The surface this binder covers, on an ester cyclase from Haloglomus, takes in a short helix, the strand leading into it and the proline-rich loop that follows. The binder, a 66-residue miniprotein, meets it with a helix and a sheet. All structures and effects on binding described here come from computational prediction, not from laboratory measurement.

Target sequence: MDASTATPTTVRERLTEAWNDHDREAMAERYAEELAVPNAEPDTRSRAEQLDAEMAFFESFPDATATIQDLFAAPDGDRVFVRWHVTATHDGNFAGIAPTGNSLSYEEWALYEVADGHITGIRATRDSLEMLEQLDALDWPPEEGEGSW

Starting binder: SKTNKEYIKLIREEAKHVEEFGPNPKVLNIDIKSMEKEGDDLIVIFDVVAELPDGRILKKRVRARL

Folding the sequences together gives this model.
Amino acid sequence: MDASTATPTTVRERLTEAWNDHDREAMAERYAEELAVPNAEPDTRSRAEQLDAEMAFFESFPDATATIQDLFAAPDGDRVFVRWHVTATHDGNFAGIAPTGNSLSYEEWALYEVADGHITGIRATRDSLEMLEQLDALDWPPEEGEGSW
Amino acid sequence: SKTNKEYIKLIREEAKHVEEFGPNPKVLNIDIKSMEKEGDDLIVIFDVVAELPDGRILKKRVRARL
């Protein structure tokens, strides 16, 4: 990665472009081999696990598109905050909910840690209650229990 | 047994009454971390992001039995 283009802001912008292309390999280039995910259980995630989850999301929402609303680096120079808006159509199983054909529109707020041009950590929150409301599924909760989001 | 809409309403009420937020929080989002049935109850763990009247933004994890 070119040092002049390897800022946290640039790395995070490249991730959004890859995400919007639903391009596993392009996304893989943005992640370190292991990620800290301190608000999740487990609190670490391999690059492969992160990519598998993202690709599964695209399988459920094949037209998913994200638009950055806010993007700025923290003063310490190794973290970047993003607020992005996602739109999609529910066209596959998601969190145990059979496809509804409904539209999704929600926000995610996330803080990314970046080292040596790669994402090493993610702390995110998204409005998943709003997502559940938009999906309007008949069965609540989804079968398979906790952590499905 | 409760409907999905009733559960959503209850979760939103729980979010508004997180003790650490004090009175009159503005709930900005609710992120479901897990849901699990225990008998007739639904156990929900979720994160709430709220803006307080003094402008601070806080995030709290809540466990609710519904």

The first trial is I45E, in the binder's second strand, where Ile45 makes no steady contact with the target. Is the binder improved? It appears not; predicted binding is about the same. Glu45 makes no steady contact either, which probably explains the indifference. The starting binder remains the best design so far.

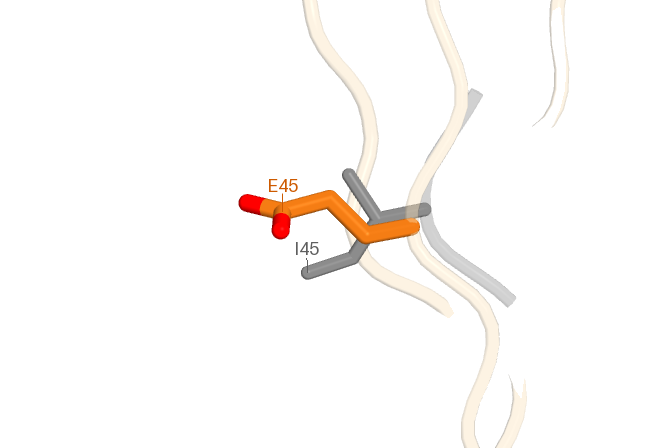
I45E has no target residue near enough to draw; close-ups show the old side chain in gray, the new in orange and target residues in blue. These views use one predicted model apiece and draw its polar contacts as dashes; the description keeps to bonds found in a majority of the models.

Asp31, in the binder's first strand, hydrogen-bonds to the target's Thr125, Ser128 and Arg126 backbone, and rests against Arg126. Is D31Y tolerated without loss of affinity? No, predicted affinity falls sharply, and no reliable bound arrangement emerges. A bulky ring probably cannot replace a small carboxylate among these closely spaced hydrogen-bond partners.

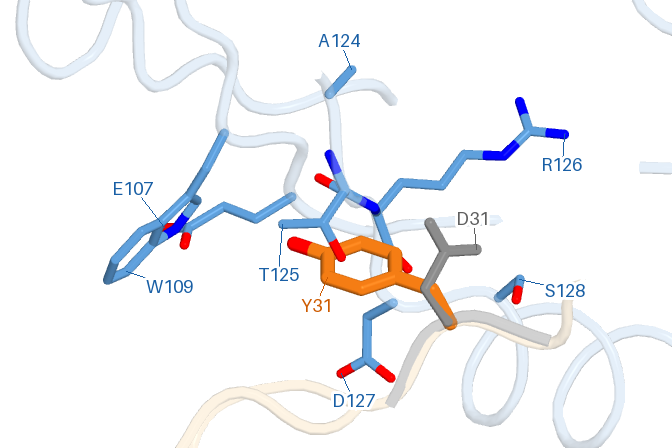
D31Y, overlaid on the earlier design's pose, with target residues Trp109 and Thr125 to Ser128.

Ile11, in the binder's helix, lies against the target's Leu129. How does I11T affect the favourability of binding? In the prediction it goes down steeply, leaving the binder's placement uncertain. Threonine is smaller and more polar, so it likely gives Leu129 poorer hydrophobic cover.

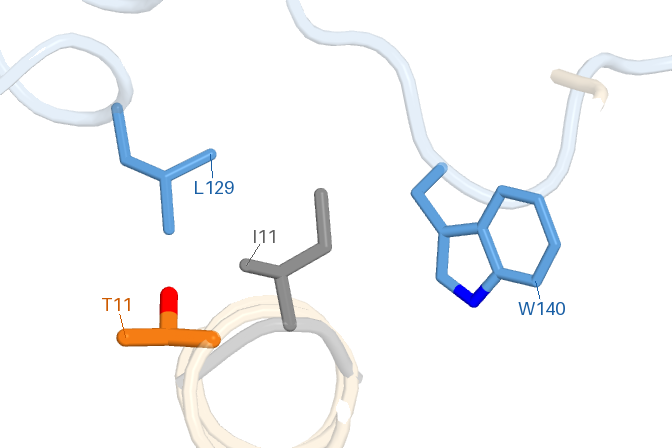
I11T with the target's Leu129 and Trp140.

Ser34, in the binder's first strand, has no lasting contact with the target. Before S34K goes on an order sheet, does it hurt binding? Yes, predicted binding suffers badly, and no convincing complex forms. The contacts do not explain this result.

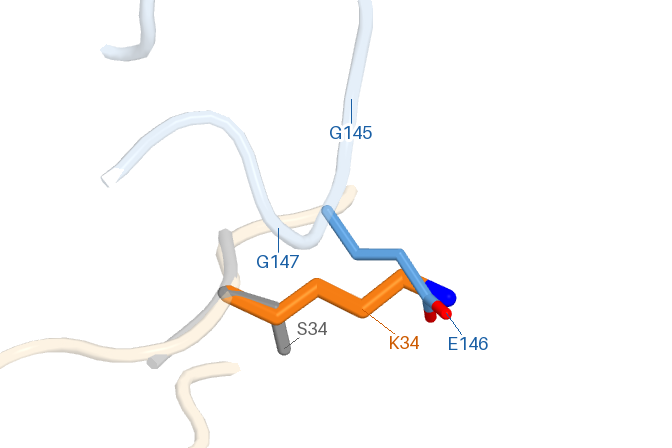
S34K, overlaid on the earlier design's pose, with the target's Gly145, Glu146 and Gly147.

The binder's Ile30, also in the first strand, forms backbone-to-backbone hydrogen bonds with the target's Ser128 and Leu129 and presses against Leu129. Does I30L improve complementarity? No, modelled binding is far worse, with no dependable docking. Leucine has the same backbone groups, so shape is the likelier cause: isoleucine branches close to the backbone and favors the strand conformation that presents those groups.

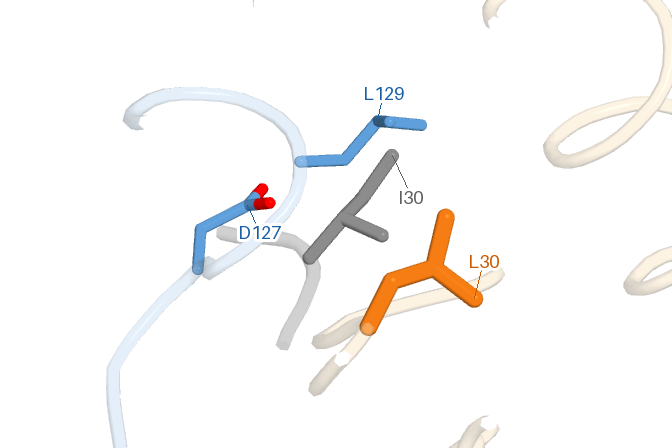
I30L with the target's Asp127 and Leu129.

From the binder's helix, Arg12 touches the target's Leu129 and forms salt bridges with Glu130 and Glu133. Is the binder improved by R12K? It appears not; predicted binding worsens. Lys12 keeps Leu129 and Glu133 but loses Glu130, and the binder's Ile30 loses its backbone bond to Ser128. Arginine's broad charged tip seems better able to span the glutamates.

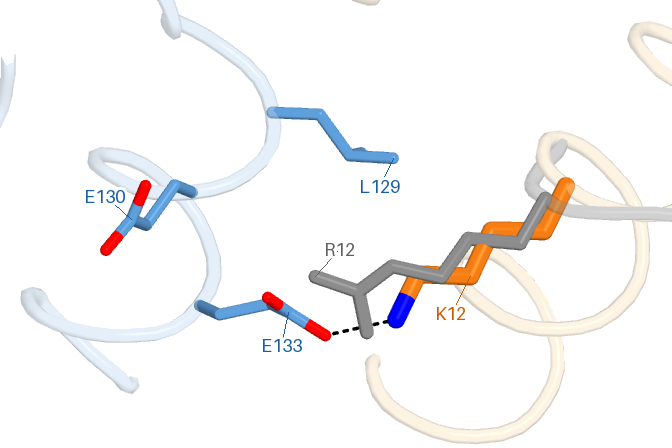
R12K with the target's Leu129, Glu130 and Glu133.

Tyr7, in the same binder helix, lies against the target's Trp140. Is Y7L tolerated without loss of affinity? No, computed affinity drops a long way, and the binder finds no trustworthy position. Leucine may lack the reach or the flat surface needed to meet the tryptophan ring.

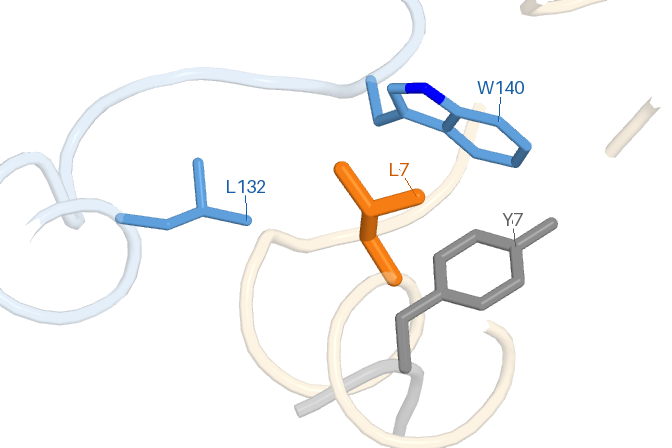
Y7L with the target's Leu132 and Trp140.

Next door, the binder's Ile8 sits against the target's Leu129 and Glu133. How is the favourability of binding affected by I8F? It is predicted to be essentially unaffected. Phe8 also reaches Leu132 and Trp140, and the binder's Leu42 meets Trp140, but Arg12 loses its salt bridge to Glu130. Gains and losses may cancel, and the starting binder stays the best design so far.

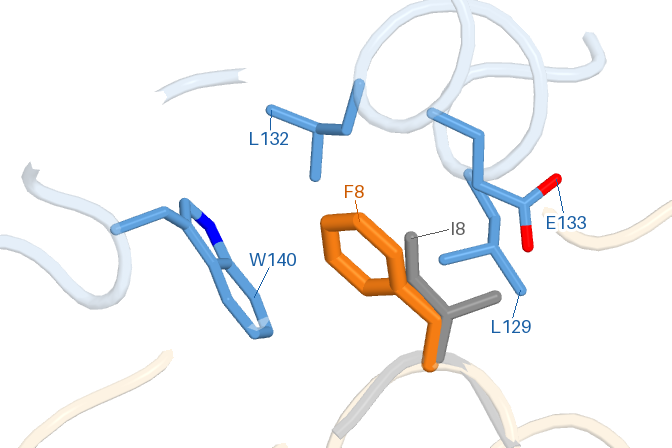
I8F with the target's Leu129, Leu132, Glu133 and Trp140.

Y7R again replaces the binder's tyrosine that rests on the target's Trp140. Would it hurt binding? No, the prediction is that it helps, and this becomes the best design so far. Arg7 still lies against Trp140, so the contacts alone do not explain the gain. Like tyrosine and unlike leucine, arginine is long and ends in a flat group, and its charge may add an attraction to the aromatic ring.

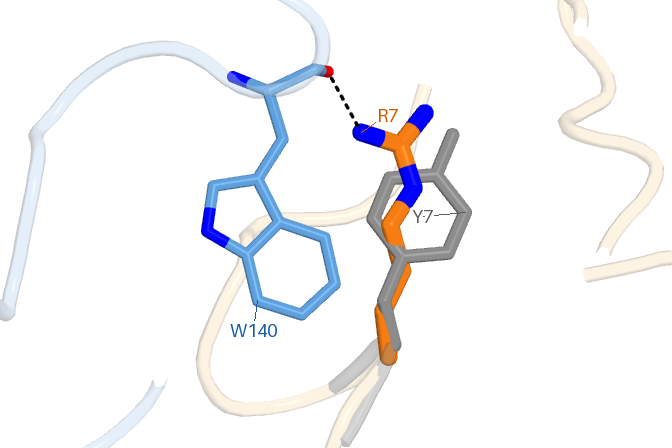
Y7R with the target's Trp140.

Lys59, in the binder's third strand, only grazes the target's Asn39. Does K59E improve complementarity? Yes, predicted binding improves, and the edit joins Y7R in the best design so far. Glu59 forms a salt bridge with the target's Arg123, the likely source of the gain. Elsewhere, the binder's Asp31 loses its hydrogen bond to Thr125 and gains a salt bridge to Arg126, while its Lys33 comes near that same positive residue.

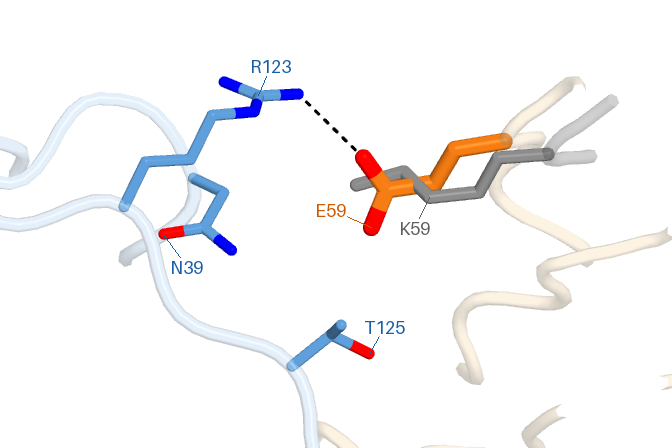
K59E with the target's Asn39, Arg123 and Thr125.

In this design Asn29, in the binder's first strand, just brushes the target's Trp109, Thr125, Arg126 and Asp127. Is the binder improved by N29L? It appears so in the prediction, and the edit is carried forward with Y7R and K59E. Leu29 settles against Trp109, Thr125 and Asp127. The binder's Val49 also reaches Trp109, Ile30 gains a backbone hydrogen bond to Asp127, and Asp31 leans on Thr125. Asp31 gives up its salt bridge to Arg126, and Lys33 is no longer close to that arginine. A hydrophobic side chain probably suits the tryptophan face better than an amide does.

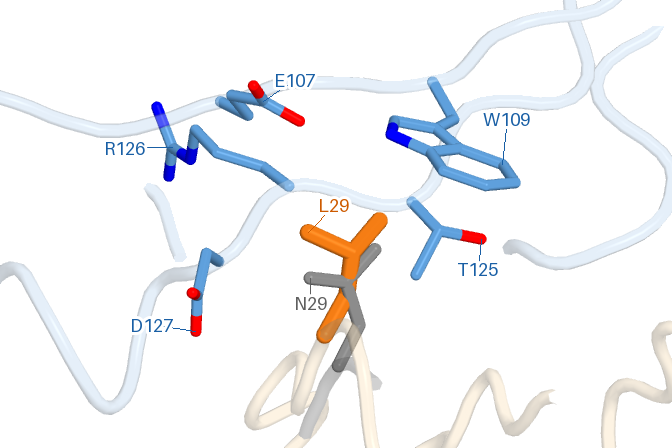
N29L with the target's Trp109, Thr125, Arg126 and Asp127.

Lys37, further along the binder's first strand, rests on the target's Pro141. Is K37R tolerated without loss of affinity? Yes, predicted affinity is about unchanged. Arg37 makes the same contact, suggesting that either long side chain can cover the proline. The best design so far keeps lysine.

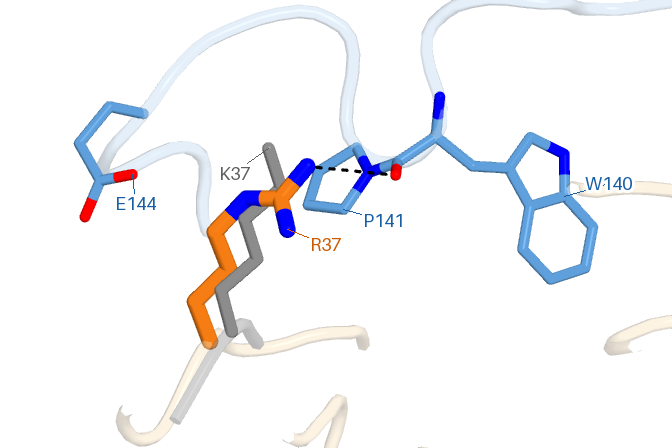
K37R with the target's Trp140, Pro141 and Glu144.

The binder's Asp31 now lies against the target's Thr125 and Arg126, hydrogen-bonding to Ser128 and the Arg126 backbone. What does D31K do to the favourability of binding? The computed value goes down sharply. Lys31 retains only the Thr125 contact. The binder's Met35 gains Leu132, but Arg12 loses Glu130, Leu42 loses Pro141 and Val49 loses Thr125. Taken with D31Y, this suggests the site needs a short hydrogen-bond acceptor, and a positive charge beside Arg126 may add a penalty.

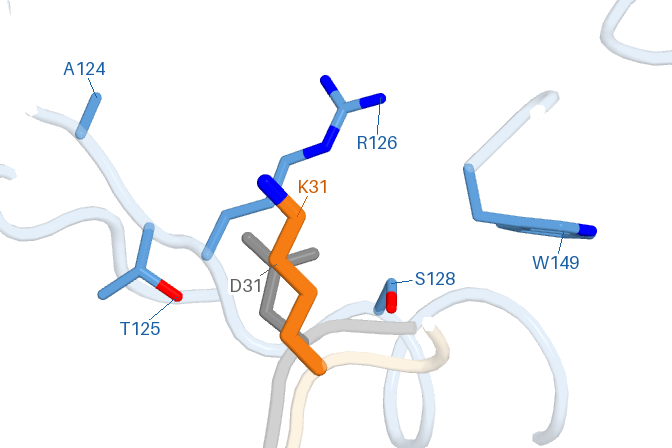
D31K with the target's Thr125, Arg126, Ser128 and Trp149.

Asn4, early in the binder's helix, hydrogen-bonds to the target's Leu138 backbone and to Trp140, which it also lies against. Would N4L hurt binding? No, it is predicted to be essentially neutral. Leu4 trades those bonds for packing against Leu132 and Ala137 while keeping Trp140, though the binder's Ile8 loses touch with that ring. Polar and hydrophobic contacts seem about equally useful here, and the edit is not kept.

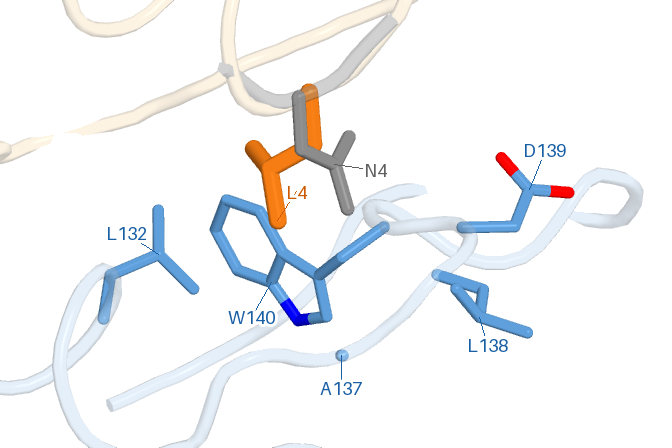
N4L with the target's Leu132, Ala137, Leu138 and Trp140.

Met35, in the binder's first strand, touches the target's Trp140 and Pro141. Does M35W improve complementarity? No, modelled binding stays about level. Trp35 extends its contacts to Pro142 and the tail from Glu146 to Trp149, with a backbone hydrogen bond to Gly147. The binder's Ile8, Ile32 and Glu36 gain contacts too, but Arg7 and Ile8 come off Trp140 and Asn4 loses its bond to Leu138. Holding a possibly flexible tail may only offset the looser grip of the binder's helix, and Met35 stays.

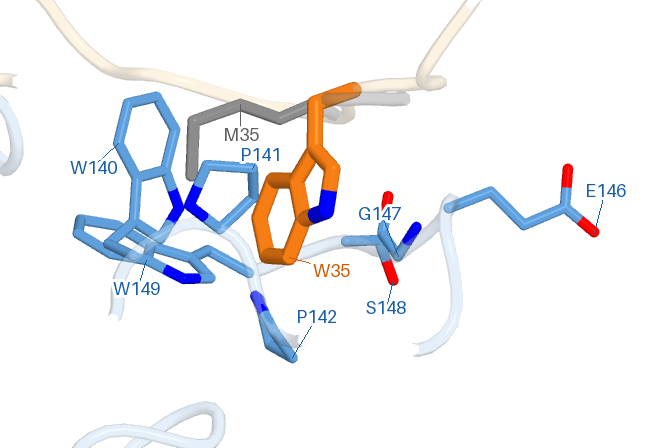
M35W with the target's Trp140 to Pro142 and Glu146 to Trp149.

Ile32, in that same binder strand, makes a backbone hydrogen bond to the target's Ser128 and lies against Leu129. Is the binder improved by I32P? It appears not; predicted binding worsens. Pro32 touches Ser128, Leu129 and Trp149, but the hydrogen bond is gone, most likely because proline has no backbone NH to donate.

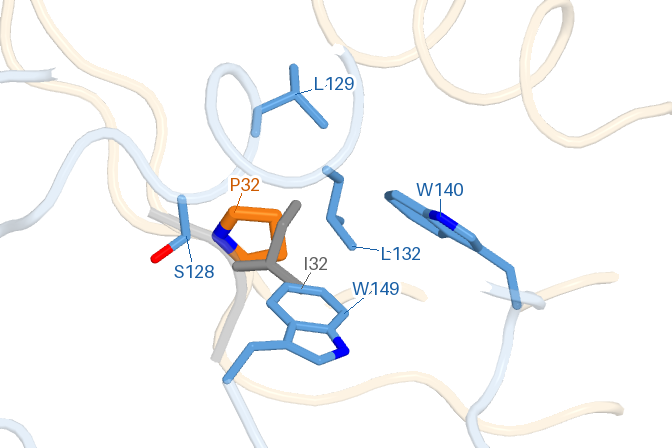
I32P with the target's Ser128, Leu129 and Trp149.

The best design overall carries Y7R, K59E and N29L. It is predicted to bind far better than the starting binder, with a confidently modelled interface.

Final binder: SKTNKERIKLIREEAKHVEEFGPNPKVLLIDIKSMEKEGDDLIVIFDVVAELPDGRILEKRVRARL

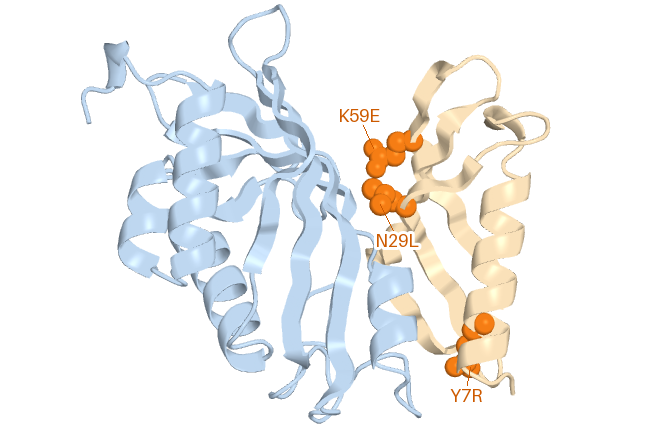
The final complex, with the target pale blue, the binder pale orange and the side chains that differ from the start as orange spheres.

The predictions favor a binder whose first strand hydrogen-bonds to the target's Arg126 to Leu129, using isoleucine at binder position 30, a short aspartate at 31 and a free backbone NH at 32. The target's Leu129 is best surrounded by hydrophobic side chains, here Ile8, Ile11, Ile30 and Ile32, with Arg12 bridging the target's Glu130 and Glu133. Its Trp140 suits a long, flat-tipped residue at binder position 7, with arginine the best of those tried. On the target's strands, the predictions favor leucine at binder position 29 against Trp109 and glutamate at 59 opposite Arg123.

They count against large replacements at binder position 31, proline at 32, lysine at 12 or 34, threonine at 11 and leucine at 7 or 30. The edits tried at 4, 8, 35, 37 and 45 make little predicted difference, so a wider contact area alone is no reason to expect tighter binding.